The site on this CoA-binding domain-containing protein from Gammaproteobacteria poses a problem of mixed chemistry. Acidic and basic side chains lie among tyrosines and aliphatic residues, spread over helices and loops, so an antibody has to accommodate both charges while covering the nonpolar surface between them. All structures and outcomes here are computed predictions, and none comes from an assay.

Target sequence: MQRVLIIGASPKPDRYAYKALKMLQEYGHEVSLLAPNWETINGLPVYRNIADVPEPIDTVTLYVNPSRLGAYIDDLLSLKPRRVIFNPGTESDEAATQLVSQDIEALEACTLVLLRTEQFD

Starting antibody Fv: VH: EVQLVQSGAEVKKPGASVKVSCKASGYGYDDLDFYWVRQAPGQGLEWIGEIIDTVGYINFNEKFKSRATLTVDTSTSTAYLELSSLRSEDTAVYYCARKGLPGYWGQGTLVTVSS VL: DIQMTQSPSSLSASVGDRVTITCKASQNVRRYVAWFQQKPGKAPKGLIYSASRLESGVPSRFSGSGSGTDFTLTISSLQPEDFATYYCQQKSYSPYTFGQGTKVEIK

Here is the predicted structure of the unmutated complex.
């Protein structure tokens, strides 16, 4: 069981972030949600700021546009997760370099594929 | 409870094709992510391939890649394995299994290839 | 392909015995090993995933351990319904190969 933070959470069933929430829970992970909108998704609170997210966090999975990632990077570094997953379309070499410099794993992968192939742990 | 129900046994000649179906049903079953395994008589298990319909991902054991096709029909909640250019060594029970948790398995489909 | 070698090939044990089955991978597969139970004439049933995580509905007498190349399935107190063949499978590198199986017979 990991404690996972989804950045870019969505209640919309056709969004990969929502599918990731459901699939992470299916595999027995504890999920925290961050997004600029929504009070709750699937009965879980949605945080606006990383500082409000219950710690510790083992894995952060990103579902935000790279252009918006700059607003989160300092908070991600302070959160000190073990790993950050860059899902397709969220990749940032600059952010990945900063994470690795602080001994945080930066992984470019599809979270849903990692879960379904049992490679997420 | 989720059930995976597979099509019935098949007898084929060498060189023919077979298409095995795997229909998913049950409350709470909302993905069509599967893998396929076969078991020759008296033998162990052999992984054929997987389909993660949720993201459009398909991966095969290279041994089967040129002859196997995995598809899903979302309207009927049915997965299919098609294997072409059959040989006698393809004689086996073919199983579908859900890739998620809980891991549900079909009952198996015996395919016999004999000249 | 990665070879998965199970030991022993078969064993006989009494109800209540602790049973240990090992699986050795020909190269490092990290923690990506699953264990399955198969009874005669039936489909396999998943027991353990990610080396040590119990699937839902599986009795707590089943446990798994290991990482890298050496993996173990343990049945802490063997029950009559545990008569079956057990398979390990690595899921680290395609093709996701199975071990040859271990047949467990109840005395």
């Amino acid at each position: 069981m990991q404690r996972v933070l989804i950045i870019g959470a969505s209640p919309k069933p056709d969004r990969y972030a929502y599918k990731a929430l459901k699939m992470l829970q299916e595999y027995g992970h504890e999920v925290s949600l961050l997004a600029p909108n929504w009070e709750t998704i699937n009965g879980l609170p949605v945080y606006r700021n990383i500082a409000d997210v219950p710690e510790p966090i083992d894995t952060v999975t990103l579902y935000v546009n790279p252009s918006r990632l700059g607003a989160y990077i300092d908070d991600l570094l302070s959160l000190k997760p073990r790993r950050v997953i860059f899902n397709p379309g969220t990749e940032s070499d600059e952010a990945a370099t900063q994470l690795v410099s602080q001994d945080i794993e930066a992984l470019e992968a599809c979270t849903l594929v990692l879960l379904r192939t049992e490679q997420f742990d | 409870e989720v059930q995976l129900v597979q099509s019935g046994a098949e007898v084929k000649k060498p060189g023919a094709s077979v298409k095995v179906s795997c229909k998913a049903s049950g409350y709470g079953y909302d993905d069509l992510d599967f893998y396929w395994v076969r078991q020759a008589p008296g033998q162990g298990l052999e992984w054929i391939g997987e389909i993660i319909d949720t993201v459009g991902y398909i991966n095969f054991n290279e041994k089967f890649k040129s002859r196997a096709t995995l598809t899903v029909d979302t309207s009927t909640s049915t997965a299919y394995l098609e294997l072409s250019s059959l040989r006698s060594e393809d004689t086996a029970v073919y199983y579908c299994a859900r890739k998620g948790l809980p891991g549900y398995w079909g009952q198996g489909t015996l395919v016999t290839v004999s000249s | 392909d990665i070879q998965m070698t199970q030991s022993p090939s078969s064993l006989s044990a009494s109800v209540g015995d602790r049973v240990t089955i090992t699986c050795k991978a020909s190269q490092n597969v990290r923690r990506y090993v699953a264990w399955f139970q198969q009874k005669p004439g039936k489909a396999p049933k998943g027991l353990i995933y990610s080396a040590s995580r119990l699937e839902s509905g599986v009795p707590s007498r089943f446990s798994g351990s290991g990482s890298g190349t050496d993996f173990t399935l343990t049945i802490s107190s063997l029950q009559p319904e545990d008569f079956a063949t057990y398979y390990c499978q690595q899921k680290s590198y395609s093709p996701y190969t199975f071990g040859q199986g271990t047949k467990v017979e109840i005395k």

HC and LC mark the antibody's heavy and light chains, and residues without a prefix belong to the target. Numbering runs sequentially along each chain.

## HC G100Y

HC G100, in CDR-H3, only grazes E26, Y27 and R116. With tyrosine here, the variant ranks far worse than the starting design. No reliable pose emerges, so we can only infer that the loop lacks room for a ring or needs glycine's backbone freedom.

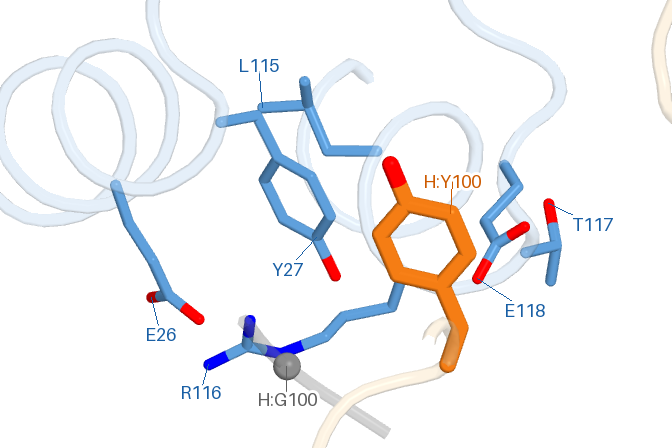
HC G100Y is overlaid on the earlier pose near E26, Y27 and R116, with the old side chain gray, the new one orange and target residues blue. Only one of the repeated predictions is pictured each time, with dashes for its possible hydrogen bonds; the text follows the consensus of the predictions, so the two can differ.

## HC D31Y

HC D31, in CDR-H1, forms a salt bridge with R116 but also sits close to the like-charged E26. Changing it to tyrosine leaves computed binding about level, and the starting design remains the current lead. The ring hardly meets either residue. Losing an attraction and a repulsion together may roughly cancel out.

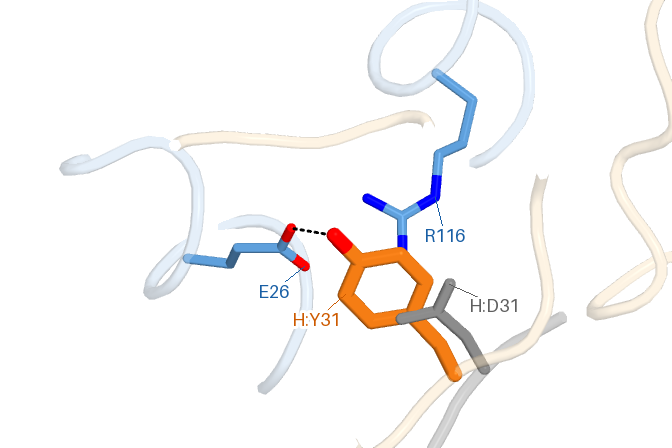
HC D31Y is shown with E26 and R116.

## HC L101P

In CDR-H3, HC L101 rests against Y27 and hydrogen-bonds to E26 through its backbone. The proline variant comes out ahead in the prediction and becomes the current lead. Proline gives up that hydrogen bond but lies against both E26 and Y27, while the LC S92 backbone gains a bond to Q119. Its ring may hold the loop in a shape that suits this helix.

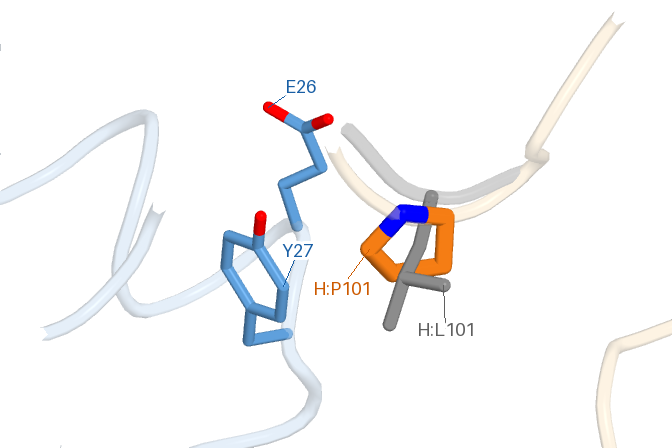
HC L101P appears beside E26 and Y27.

## HC I52E

HC I52, in CDR-H2, leans on R116. Glutamate in its place is far inferior to the current lead by the score. The complex has no dependable pose to inspect. An acid beside arginine looks attractive, but this position probably needs to offer nonpolar surface, and burying a carboxylate is costly.

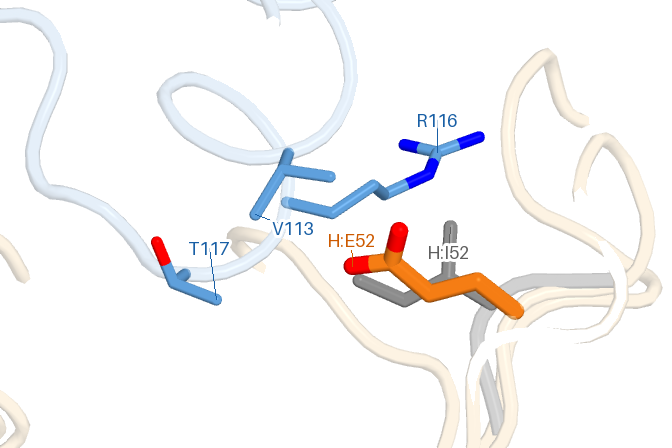
HC I52E is superimposed on the earlier pose, with V113, R116 and T117.

## HC D33K

HC D33, in CDR-H1, both presses against R116 and forms a salt bridge with it. Computed binding goes down sharply with lysine, and the change is dropped. The prediction cannot place the antibody with any certainty. Presumably a longer, positive side chain crowds and repels the arginine that aspartate held.

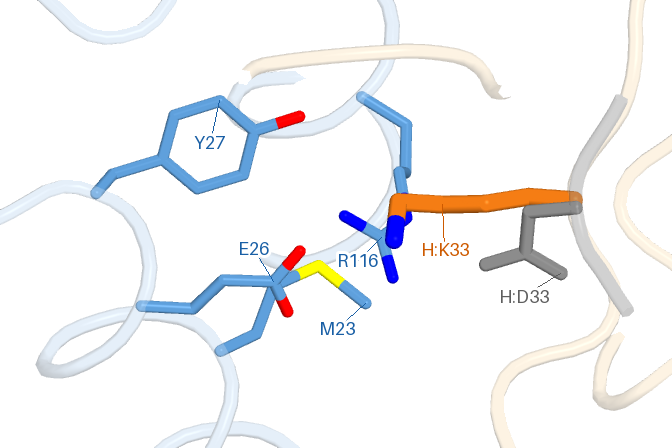
HC D33K is laid onto the earlier pose among M23, E26, Y27 and R116.

## HC T54V

HC T54, in CDR-H2, touches K19. Valine is predicted to stabilize the complex, so it joins HC L101P in the current lead. It keeps K19 and adds L112, which suggests that a methyl suits this nonpolar patch better than a hydroxyl.

Elsewhere, HC I52 reaches V113, LC Y32 settles against D121, and LC S50 hydrogen-bonds to D121. The HC K99 backbone loses its bond to R116, and LC Y32 and LC K91 ease away from E118.

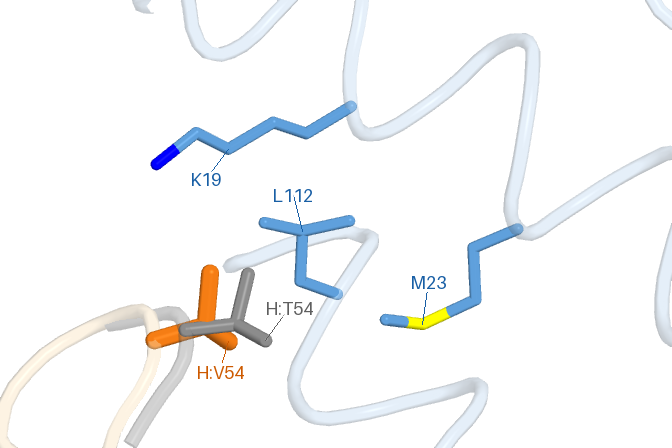
HC T54V is drawn with K19, M23 and L112.

## HC V54F

Phenylalanine now replaces HC V54, which sits against K19 and L112. This variant ranks worse, and valine stays. The ring keeps both neighbors and adds M23, while the HC G100 backbone gains hydrogen bonds to Y27 and R116. These added contacts do not explain the decline, though the bulkier side chain may fit with some strain.

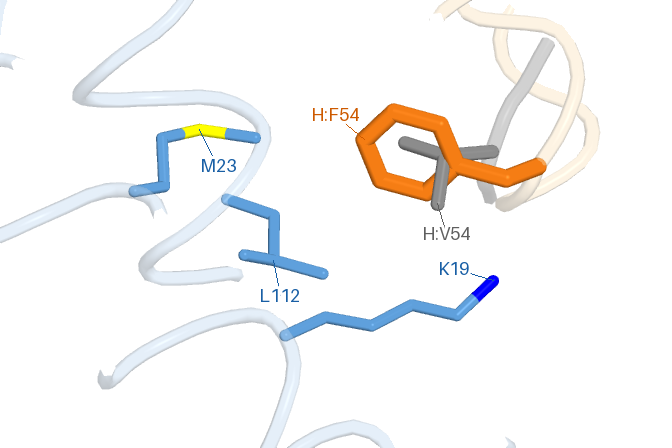
HC V54F is seen alongside K19, M23 and L112.

## LC S50Q

LC S50, in CDR-L2, nestles against D121 and hydrogen-bonds to it. With glutamine, the variant comes out far behind the current lead in the prediction. The new side chain merely brushes E118 and D121. LC R30 gains a bond to Q119, but LC Y32 loses its bond to that residue's backbone, LC Y49 leaves E118, and HC V55 leaves Y16. Glutamine seems too long for serine's close approach and may shift the whole antibody.

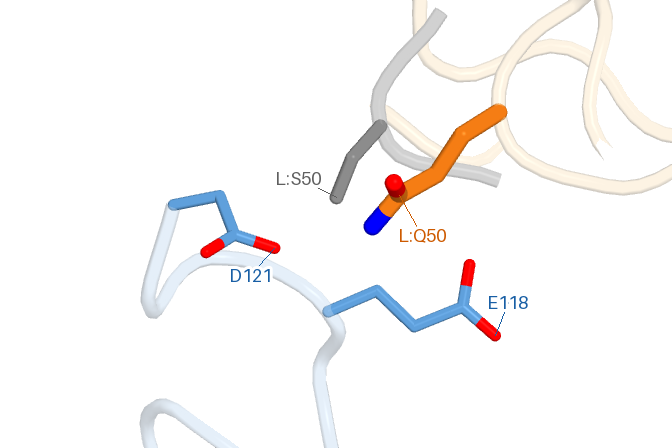
LC S50Q is shown with E118 and D121.

## HC D33E

This change lengthens HC D33, the close salt-bridge partner of R116, by one methylene. It is predicted to destabilize the complex severely and is not kept. No trustworthy pose results. Since the charge is unchanged, the position probably depends on aspartate's exact reach as well.

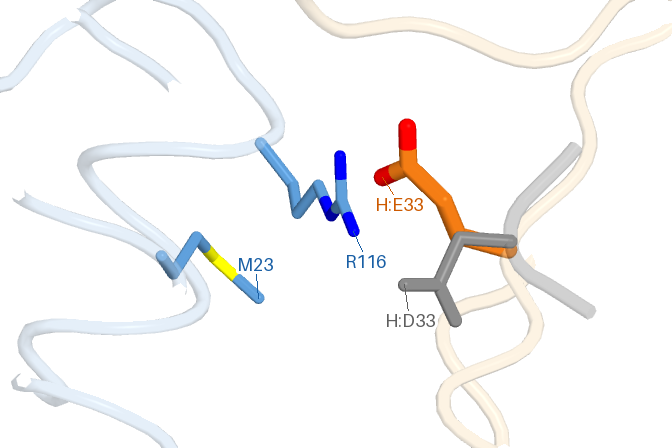
HC D33E is pictured with M23 and R116.

## HC D33Y

Here tyrosine replaces HC D33 and its ionic contact with R116. The variant ranks far worse, leaving the current lead in place. The ring lies against R116, but the salt bridge is gone. HC V54 and HC V55 lose L112, and HC K99 loses its bond to the R116 backbone. New contacts from the HC V54 backbone to Y16 and from HC K99 to E118 evidently do not compensate. Taken together, the changes here point to a need for a short acid.

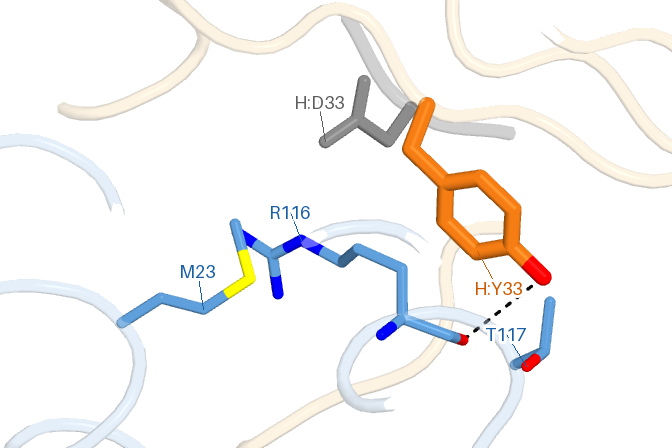
HC D33Y appears with M23, R116 and T117.

## HC P101H

HC P101, which lies against E26 and Y27, is changed to histidine. Computed binding falls steeply, so proline is retained. Histidine touches Y27, restores the backbone bond to E26 and adds a hydrogen bond to E118. LC K91 and LC S92 gain contacts too, but LC Y32 loses its bond to the Q119 backbone, LC Y49 leaves E118, and LC S50 loses its bond to D121. Reaching toward E118 may unsettle the light chain's hold on the target's tail.

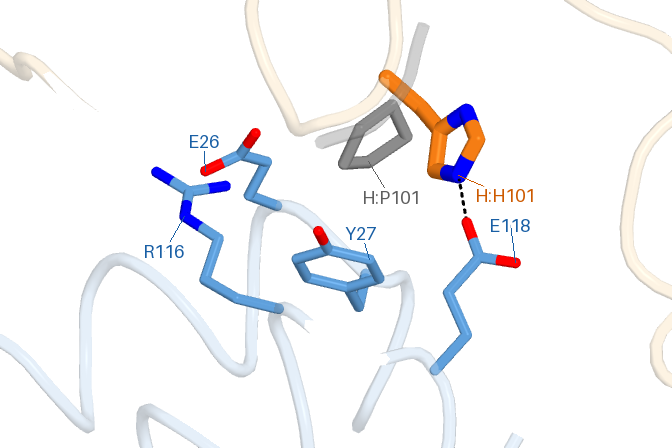
HC P101H is drawn among E26, Y27, R116 and E118.

## HC V54I

Isoleucine adds one carbon to HC V54, the neighbor of K19 and L112. The variant ranks about the same, and the current lead keeps valine. Isoleucine touches K19 and M23 instead of K19 and L112, and HC R98 loses its salt bridge with E26. A compact, branched, nonpolar side chain seems to matter more than which of these neighbors it meets.

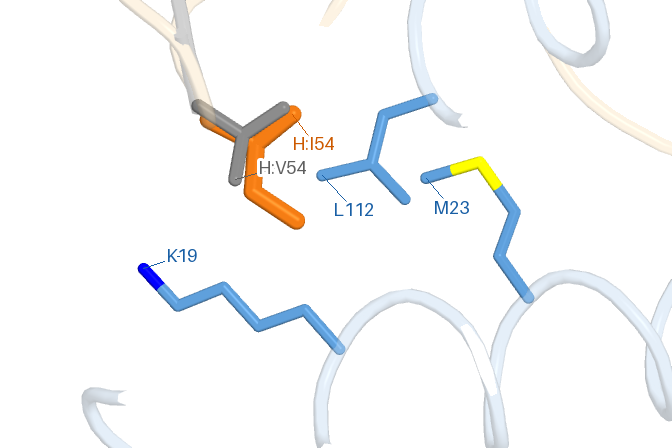
HC V54I is shown beside K19, M23 and L112.

## HC E50F

HC E50, in CDR-H2, makes only glancing contact with T117. The phenylalanine variant is far inferior by the score and is set aside. The ring does settle against T117, and LC K91 closes on E118, but HC V54 loses L112 and HC K99 loses its bond to the R116 backbone. The bulk may prop the interface open, or the acid may have a role that its target contacts do not reveal.

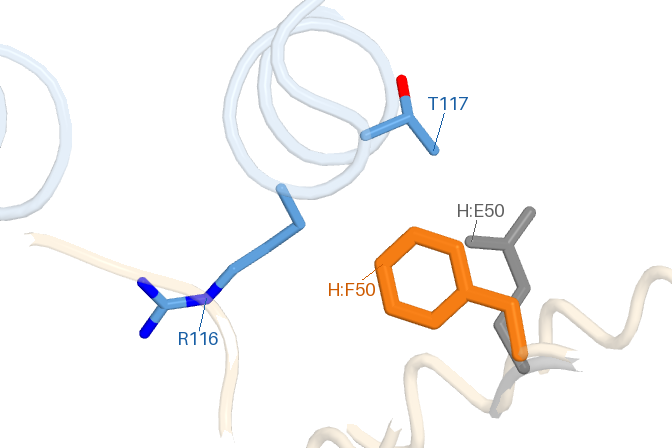
HC E50F is seen with R116 and T117.

## HC G103K

HC G103, in CDR-H3, has no persistent contact with the target. Computed binding goes up with lysine, and this variant becomes the current lead. The lysine forms a salt bridge with E118, and the HC G100 backbone gains hydrogen bonds to Y27 and R116. Those backbone bonds also appear with HC V54F, which ranks worse, so the charge pairing is the likelier explanation. It may also offset repulsion between E118 and the nearby LC E55.

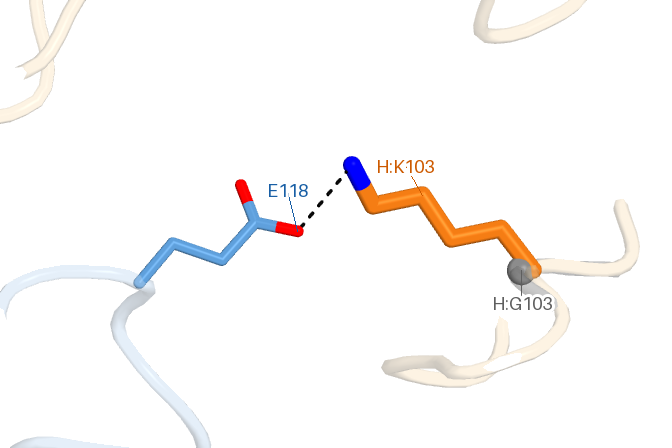
HC G103K is pictured with E118.

## What this target wants

The best design overall carries HC T54V/L101P/G103K. It ranks far better than the start, and its interface is predicted with confidence.

Final sequence: VH: EVQLVQSGAEVKKPGASVKVSCKASGYGYDDLDFYWVRQAPGQGLEWIGEIIDVVGYINFNEKFKSRATLTVDTSTSTAYLELSSLRSEDTAVYYCARKGPPKYWGQGTLVTVSS VL: DIQMTQSPSSLSASVGDRVTITCKASQNVRRYVAWFQQKPGKAPKGLIYSASRLESGVPSRFSGSGSGTDFTLTISSLQPEDFATYYCQQKSYSPYTFGQGTKVEIK

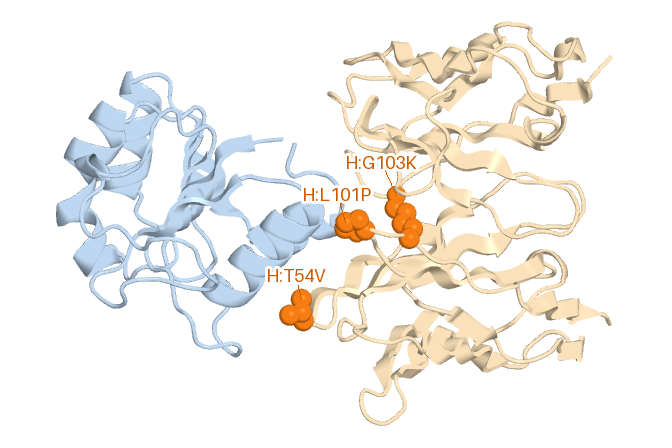
The whole final complex shows the target in pale blue, the antibody in pale orange and the changed side chains as orange spheres.

The predictions favor an interface built around R116, with a short acid at HC D33, nonpolar support from HC I52 and a hydrogen bond from HC K99 to the arginine's backbone. HC D31 is more forgiving. The helical patch of Y16, K19, L112 and V113 is covered by CDR-H2, where HC position 54 prefers valine or isoleucine. Against E26 and Y27, the favored pair is HC G100 followed by HC P101.

Along the target's tail, the predictions favor positive partners for the acids: HC K103 and LC K91 for E118, and LC R53 for D121. The small hydroxyl side chain of LC S50 suits D121, while LC Y32 holds the backbone of Q119 and D121.

They argue against charge reversal or extra length at HC D33, an acid at HC I52, a longer side chain at LC S50, and aromatic rings at HC positions 50, 54, 100 and 101. Several variants gain contacts yet rank worse, so a new contact seems most useful when the surrounding fit survives.